# Nanobody design against a polymerase nucleotidyl transferase domain-containing protein

Target, from unclassified Chloroflexota (possibly one domain of the protein): MKTKWPKKATPQQRAATEELLRRINAKYPGRILSTVLFGSVARGDFTPDSDIDVLVVTEKLDTDLKWDIWGVGSEVSLEFDVLFNLHVYPRALWESLRAKRKTIWRNVEQDGVELTLKPVPA

Starting nanobody (VHH), numbered sequentially along the chain: QVQLQESGGGLVQAGGSLRLSCAASGISISGNLLAWYRQTPGKQRERIAIIFGNDTTRYVDSVKGRFTISRDDAKNTMYLQMNSLIPEDTAVYYCNLQVNGEYETLKFWGRGTQVTVSS

A model of the two together, with the target as the first chain:
């Protein structure tokens, strides 16, 4: 899986995605196992109406965590004037989709860019 | 089957007002994110107003103070009150509903309604 931010993606798309990651990890430290950019933005073939597709894999997923991640996505979308399409899965389900080679897993494997946060300087 | 239907568009003189409606069927709007977009020919579709599930609202600068987004969950309908209209507001206006599905965001669009503001 790739780790470099796609060159064709806009600075605004990158800034919005980094802010999303920063907020969800700050609010739920240790709960977010993996975050992956995929879809047209990761491929570089997006249009102005394209969503930013982001996979979020959590250790466990309850209603409160799902609502908060979705809420952060909505807030950042408005602040940065972008659209997110968030895909939020608990690890057990994600591993099941992987084992069965389901379409969402194949799409992420083909196009995915694994996202990492830069540490906040001390 | 989810459908969004805009209404209330039309021709209005500059300085006038219109109220757009977006009626949803096949899904509840309660607790979900709703937005109004507009598009002029040759330009990108622009999100101009948003109302969150908790009824917090946000607007782009070009419509702040003139446009008001609201919702009536009992009627399953969202509204856009547009006051002090100017010719630059001429566009096709679309409603958008975002629903948190089980594992992904689901997005639904209306067909659009034309608003034309004459000088």
């Amino acid at each position: 899986m790739k780790t470099k931010w796609p060159k064709k993606a806009t600075p605004q798309q990158r800034a919005a995605t980094e802010e999303l990651l920063r907020r969800i990890n700050a609010k739920y430290p240790g709960r977010i196992l993996s975050t992956v950019l995929f879809g047209s933005v990761a491929r570089g073939d997006f249009t102005p109406d394209s969503d930013i597709d982001v996979l979020v894999v959590t250790e466990k997923l309850d209603t409160d965590l799902k609502w908060d991640i979705w809420g952060v996505g909505s807030e950042v979308s408005l602040e940065f004037d972008v659209l997110f399409n968030l895909h939020v899965y608990p690890r057990a389900l994600w591993e099941s989709l992987r084992a069965k080679r389901k379409t969402i897993w194949r799409n992420v494997e083909q196009d995915g860019v694994e996202l990492t946060l830069k540490p906040v300087p001390a | 089957q989810v459908q969004l239907q805009e209404s209330g568009g039309g021709l209005v003189q500059a300085g006038g007002s219109l109220r757009l409606s977006c009626a949803a069927s096949g899904i509840s709007i309660s607790g979900n994110l709703l937005a109004w977009y507009r598009q002029t020919p040759g330009k990108q579709r622009e999100r101009i107003a948003i109302i969150f599930g908790n009824d917090t609202t946000r607007y782009v600068d070009s419509v702040k103070g003139r446009f008001t987004i609201s919702r009536d969950d009992a009627k399953n309908t969202m509204y856009l009150q547009m006051n002090s209209l100017i010719p630059e507001d001429t566009a096709v206006y679309y409603c958008n509903l975002q629903v948190n599905g089980e594992y992904e965001t689901l997005k639904f669009w209306g067909r659009g309604t034309q608003v034309t503001v004459s000088s």

All structures and binding outcomes here were computed, and none was checked by experiment.

## Trial 1: F52R/Y103I

F52R/Y103I underperformed the starting design in silico. The model could not place the variant reliably, so only the old contacts are known. Phe52 in CDR2 had rested against target Leu78. Tyr103 in CDR3 had paired its backbone with target Val88 and lain against Tyr89, Pro90 and Leu93. Both substitutions removed an aromatic ring from a nonpolar surface, and either could explain the decline.

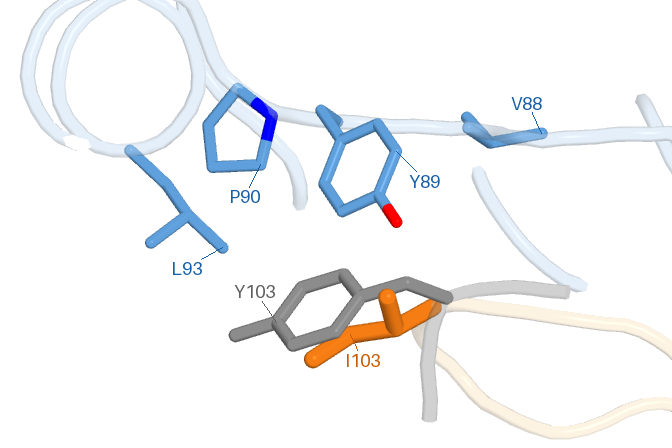
Y103I laid onto the earlier pose near target Val88, Tyr89, Pro90 and Leu93, with the old side chain gray, the new one orange and target residues blue. Each close-up shows one of several predicted models, with close polar atoms joined by dashes; the text counts only contacts that most of the models share.

## Trial 2: Q98R

Q98R greatly increased predicted affinity and became the working design. Gln98 in CDR3 had made no lasting contact, whereas Arg98 formed a salt bridge with target Asp51 and leaned against Leu83. Binder Phe52 also gained contact with target Ser77. Arginine probably suited this spot because its long chain could lie along the leucine while delivering a positive charge to the aspartate.

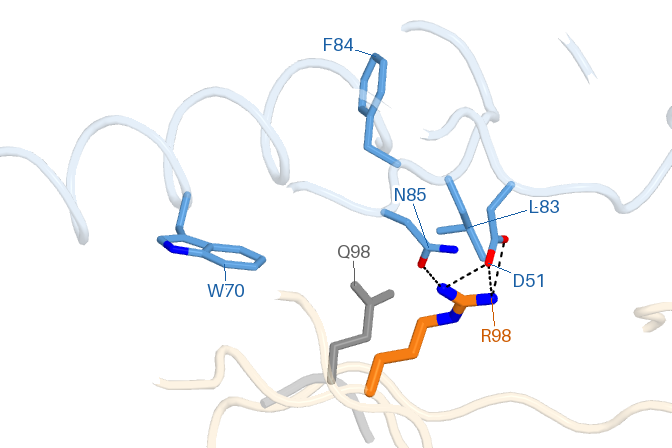
Q98R with target Asp51, Trp70, Leu83, Phe84 and Asn85.

## Trial 3: R98K/Y103D

R98K/Y103D was much less likely to bind, by the model, and yielded no dependable structure. Lysine kept the charge with which Arg98 had engaged target Asp51, but lacked arginine's broad hydrogen-bonding head. Aspartate put a short, charged side chain where Tyr103 had covered target Leu61, Tyr89, Pro90 and Leu93. That seemed the harsher change chemically, although the two were not separated.

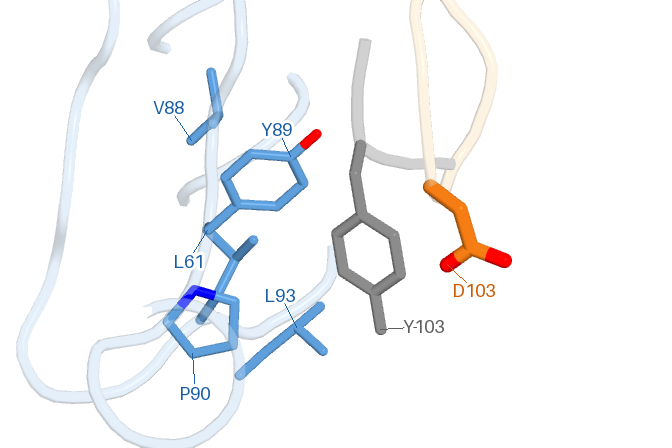
Y103D laid onto the earlier pose near target Leu61, Val88, Tyr89, Pro90 and Leu93.

## Trial 4: I50W/T105I

Predicted affinity decreased with I50W/T105I. In CDR2, Ile50 had only grazed target Leu83, and the bulkier Trp50 met Asp81 instead. In CDR3, Thr105 had touched target Trp70 and Asn85 and hydrogen-bonded to the Leu86 backbone through its own backbone and its hydroxyl. Ile105 kept only Asn85, to which its backbone now bonded, and binder Phe52 lost target Ser77. Losing the hold on Leu86, part of a target strand, was a plausible cause.

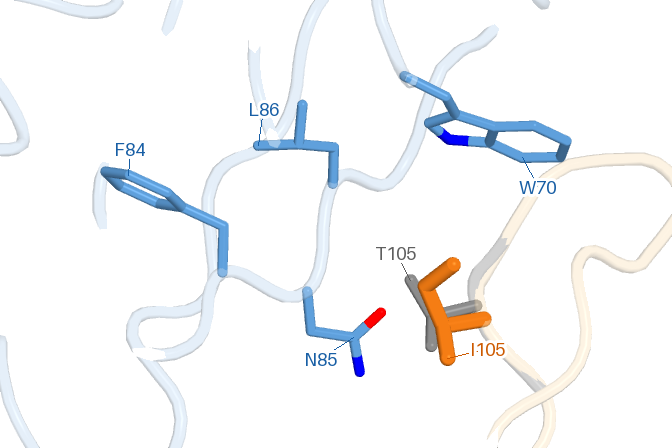
T105I with target Trp70, Phe84, Asn85 and Leu86.

## Trial 5: S30R/F52Y

S30R/F52Y outperformed the working design in silico and replaced it. Position 30 in CDR1 had no stable contact as either serine or arginine. Tyr52 kept the ring against target Leu78 but gave up Ser77. Elsewhere, binder Gln44 reached target Thr47, and binder Arg58 settled against target Asp81. The substituted residues' own contacts did not explain the gain, and neither could be credited alone.

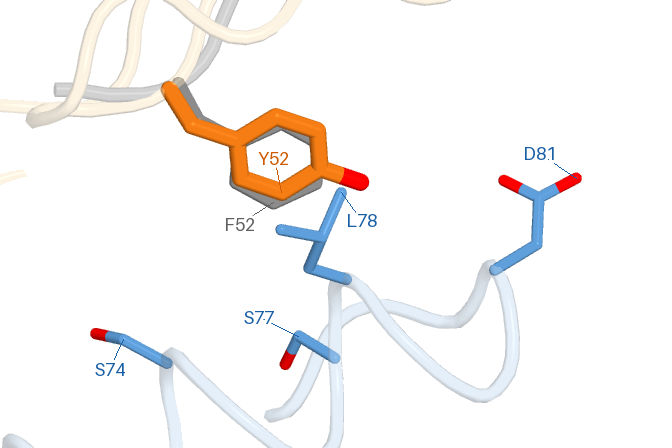
F52Y with target Ser74, Ser77, Leu78 and Asp81.

## Trial 6: Y52F/E104Q

With Y52F/E104Q, predicted affinity fell. Phe52 still touched target Leu78, and Gln104 in CDR3 lay against His87 and hydrogen-bonded to it, as Glu104 had. The unchanged contacts left the drop unexplained. Taken with the previous trial, it suggested a preference for tyrosine at 52, but the loss of charge at 104 could also have mattered.

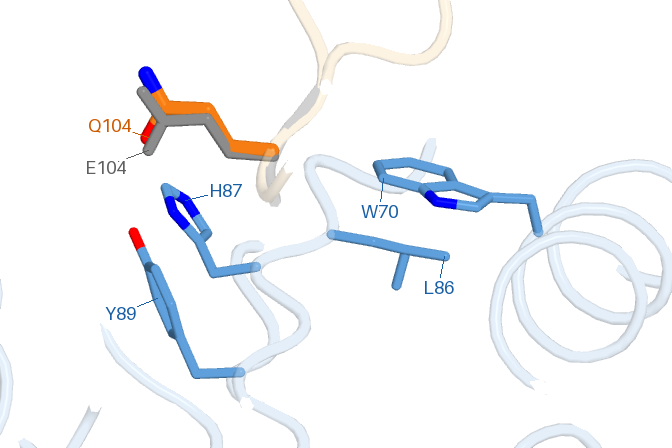
E104Q with target Trp70, Leu86, His87 and Tyr89.

## Trial 7: G101P/T105S

G101P/T105S underperformed badly in silico, and no trustworthy complex emerged. Gly101 had only brushed target Trp70, but proline restricts the backbone and may have distorted CDR3. Serine retained the hydroxyl that Thr105 had offered to target Leu86. It lacked the methyl group, however, which can aid packing and favors an extended backbone.

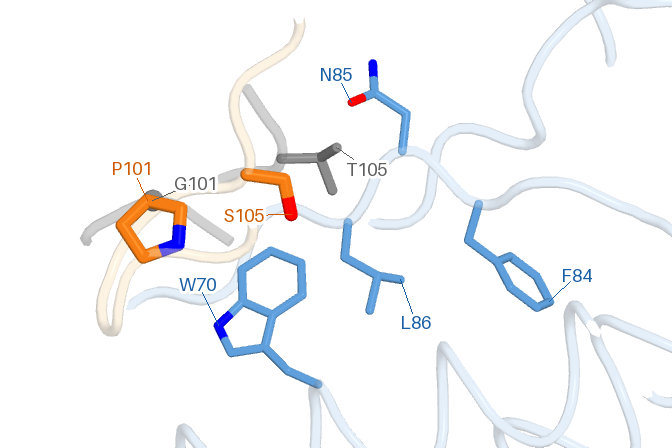
T105S and G101P laid onto the earlier pose near target Trp70, Phe84, Asn85 and Leu86.

## Trial 8: R58Y/E104I

R58Y/E104I sharply decreased predicted affinity. Arg58 in CDR2 had touched target Leu78 and Asp81, hydrogen-bonding to the backbone of the former and forming a salt bridge with the latter. Tyr58 kept only the nonpolar contact with Leu78. Likewise, Ile104 stayed against target His87 but could not hydrogen-bond to it. Packing alone apparently could not replace the polar interactions at one or both sites.

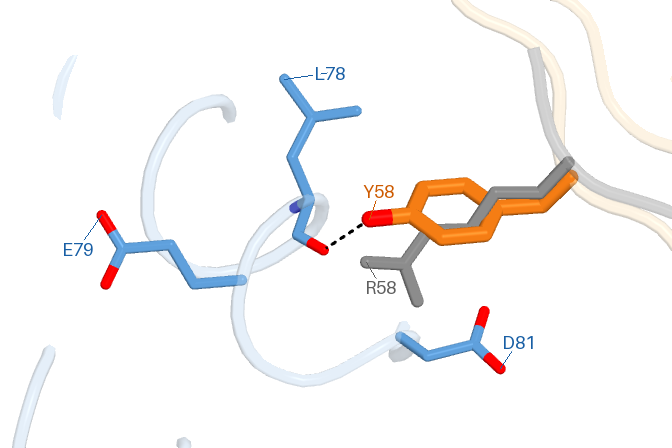
R58Y with target Leu78, Glu79 and Asp81.

## Trial 9: R98F/T105I

The model rated R98F/T105I far less likely to bind and did not settle on a binding mode. Phenylalanine had no charge to maintain the salt bridge from Arg98 to target Asp51, and isoleucine had no hydroxyl for the Leu86 backbone. T105I had cost less when paired with I50W in an earlier design, which hinted that losing Arg98 added to the damage.

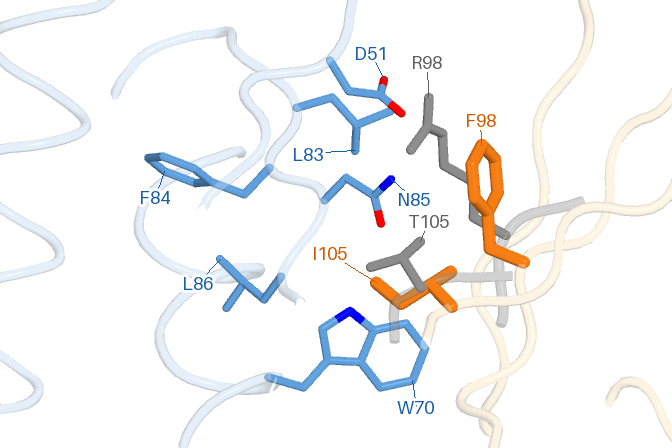
T105I and R98F with target Asp51, Trp70, Leu83, Phe84, Asn85 and Leu86.

## Trial 10: N54V/K107H

Predicted affinity dropped steeply for N54V/K107H, whose position on the target was uncertain. Lys107 in CDR3 had formed a salt bridge with target Asp51, which the shorter, mostly neutral histidine would struggle to keep. Asn54 in CDR2 had only skimmed target Leu78, so any harm from the branched valine may have come through loop shape.

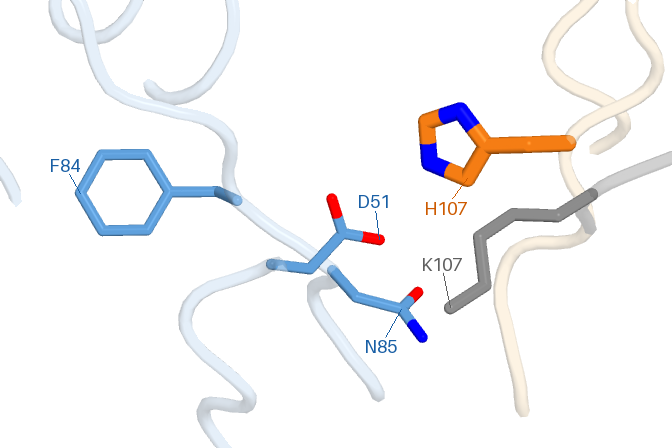
K107H with target Asp51, Phe84 and Asn85.

## Trial 11: E102Q/Y103V

E102Q/Y103V underperformed the working design by a wide margin in silico. Gln102 in CDR3 kept the backbone hydrogen bond to target Lys66 and added a bond through its side chain, though it gave up a negative charge near that lysine. Val103 preserved the backbone pairing with target Val88 and still touched Tyr89, but lost Leu61, Pro90 and Leu93. Uncovering this nonpolar patch was the likelier cause, suggesting that backbone pairing alone was not enough at 103.

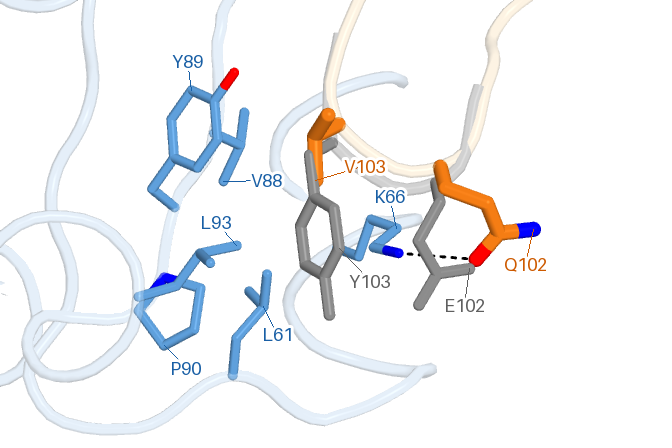
Y103V and E102Q with target Leu61, Lys66, Val88, Tyr89, Pro90 and Leu93.

## Trial 12: Y103P/E104Y

Y103P/E104Y made binding much less likely, by the model, and left the complex poorly defined. Proline had neither the large ring of Tyr103 nor a backbone NH, so it was ill suited to covering the nonpolar patch or pairing with target Val88. Tyr104 also put a bulky ring where glutamate had bonded to target His87. An aromatic residue one position along evidently did not compensate.

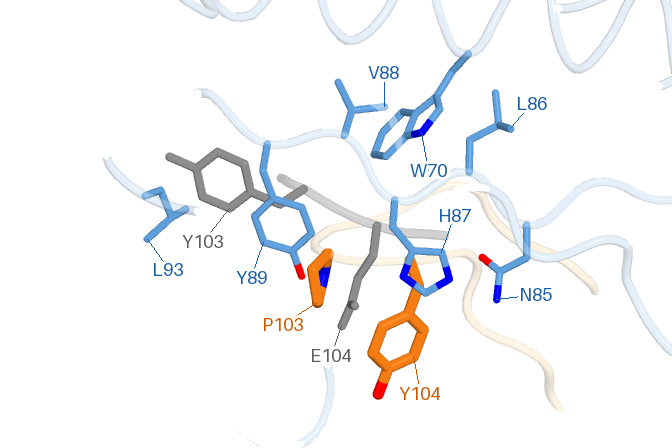
Y103P and E104Y with target Trp70, Asn85, Leu86, His87, Val88, Tyr89 and Leu93.

## Trial 13: N54Y/T105S

N54Y/T105S brought a large decrease in predicted affinity, with no reliable placement on the target. Tyrosine added bulk to CDR2 where Asn54 had scarcely reached target Leu78. Ser105 had now appeared in two heavily penalized variants, consistent with Thr105 needing its methyl group for packing near target Trp70 and Asn85. Each time, though, the accompanying substitution could have been responsible.

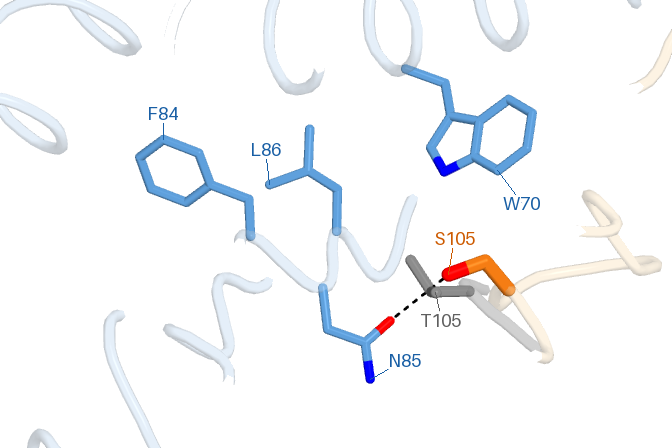
T105S with target Trp70, Phe84, Asn85 and Leu86.

## Trial 14: Y52W/K107R

In silico, Y52W/K107R fell far short of the working design. Trp52 still met target Leu78, and Arg107 kept the salt bridge to Asp51. The losses appeared at binder Arg58, which let go of target Asp81 and the Leu78 backbone. The larger Trp52 ring may have displaced this CDR2 neighbor, showing how a conservative substitution might keep its own contacts while disturbing others.

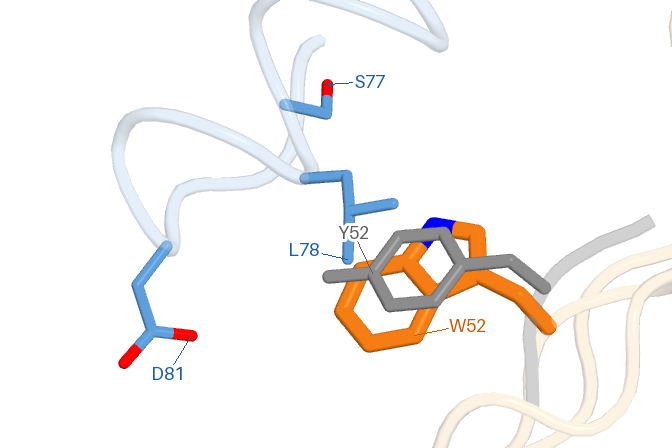
Y52W with target Ser77, Leu78 and Asp81.

## Trial 15: V99A/E104T

V99A/E104T left predicted affinity essentially unchanged, and the working design was kept. Neither valine nor alanine at 99 in CDR3 made a persistent contact. Thr104 lay against target His87 without the hydrogen bond that Glu104 had made. That bond and the negative charge therefore seemed dispensable, unless Ala99 offset their loss.

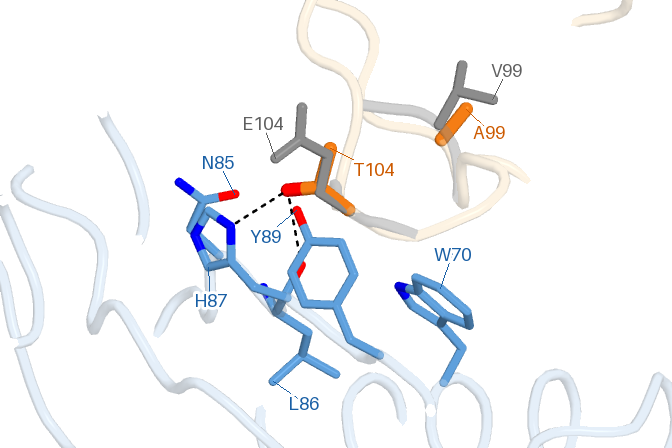
E104T and V99A with target Trp70, Asn85, Leu86, His87 and Tyr89.

## Trial 16: N54G/E104T

N54G/E104T strongly outperformed the working design in silico and took its place. Gly54 gave up the faint contact with target Leu78. Thr104 now both touched and hydrogen-bonded to target His87, and it added a bond to the Leu86 backbone.

The nanobody also shifted on the target. Its Gly31 backbone bonded to target Trp70, its framework Arg47 traded a backbone bond with Asp49 for a salt bridge with Asp81, and its Ile50 met Leu78. Binder Gln44 left target Thr47, and binder Arg58 stopped packing against Leu78.

Since E104T had been neutral alongside V99A, the flexible Gly54 may have allowed CDR2 to reseat. Neither substitution was tested alone, so the gain belonged to the pair.

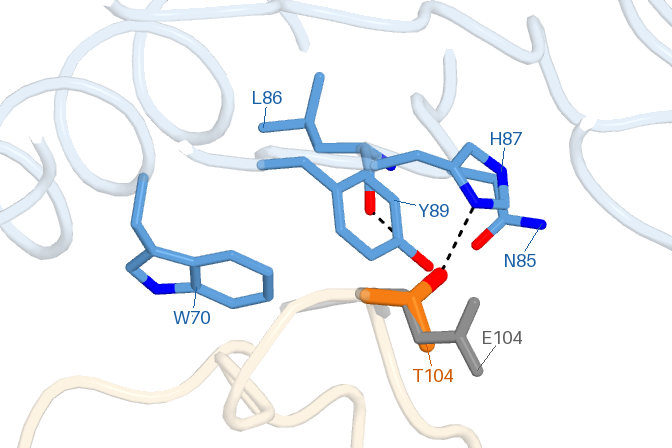
E104T with target Trp70, Asn85, Leu86, His87 and Tyr89.

## Trial 17: T105M

T105M alone caused a large fall in predicted affinity. Met105 kept the backbone pairing with target Leu86 but lost the hydroxyl bond and the contacts with Trp70 and Asn85. Binder Gly31 also lost its bond to target Trp70, Arg58 its salt bridge to Asp81, and Arg98 its bond to the Phe84 backbone. Contacts gained by binder Leu33, Arg58 and Glu102, with target Leu83, Leu78 and Lys66 respectively, did not make up for this. Together with the serine and isoleucine variants, the result suggested that position 105 needed both threonine's hydroxyl and its compact, branched shape.

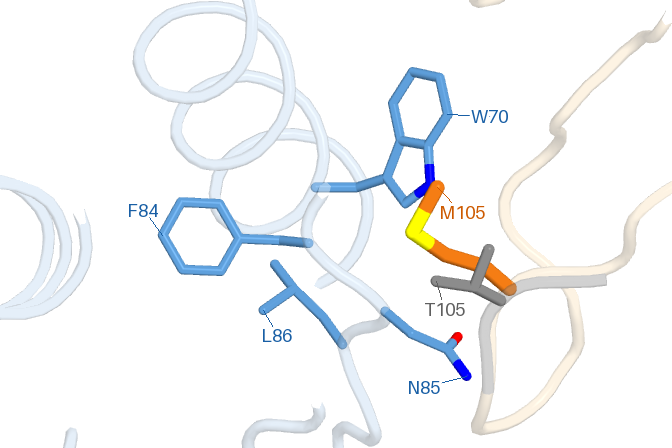
T105M with target Trp70, Phe84, Asn85 and Leu86.

## Best design and what the target favors

The best design came from trial 16 and carried S30R/F52Y/N54G/Q98R/E104T. It far outperformed the starting nanobody in silico, and its interface was predicted with confidence.

Final sequence: QVQLQESGGGLVQAGGSLRLSCAASGISIRGNLLAWYRQTPGKQRERIAIIYGGDTTRYVDSVKGRFTISRDDAKNTMYLQMNSLIPEDTAVYYCNLRVNGEYTTLKFWGRGTQVTVSS

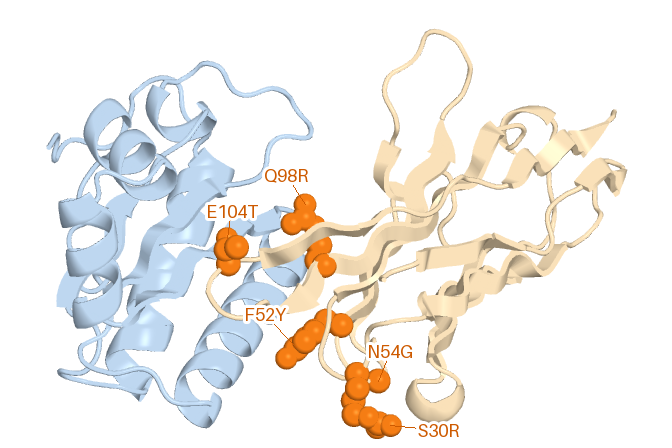
The final complex, with the target pale blue, the binder pale orange and side chains that differ from the start as orange spheres.

The predictions favored a CDR3 that paired its backbone with target Leu86 and Val88, supported by well-fitted side chains. Position 103 called for a large ring, tyrosine, over target Leu61, Tyr89, Pro90 and Leu93. Threonine suited 105, bonding to Leu86 and touching Trp70 and Asn85. At 104, threonine could reach both His87 and the Leu86 backbone when combined with Gly54.

The model also favored positive charge opposite the target's loop aspartates: binder Arg98 and Lys107 at Asp51, and binder Arg47 and Arg58 at Asp81. Arg98 was the only gain traced to a single substitution. On the target's helical face, binder Ile50, Tyr52 and Thr56 gathered around Leu78, while binder Leu33 and Asn100 lay against Trp70.

The predictions argued against replacing Thr105, shrinking Tyr103, removing those positive charges, putting proline at 101 or 103, and crowding CDR2 with tryptophan at 50 or 52 or with valine or tyrosine at 54. Apart from T105M, these warnings rested on paired substitutions, so the blame for any one residue remains an inference.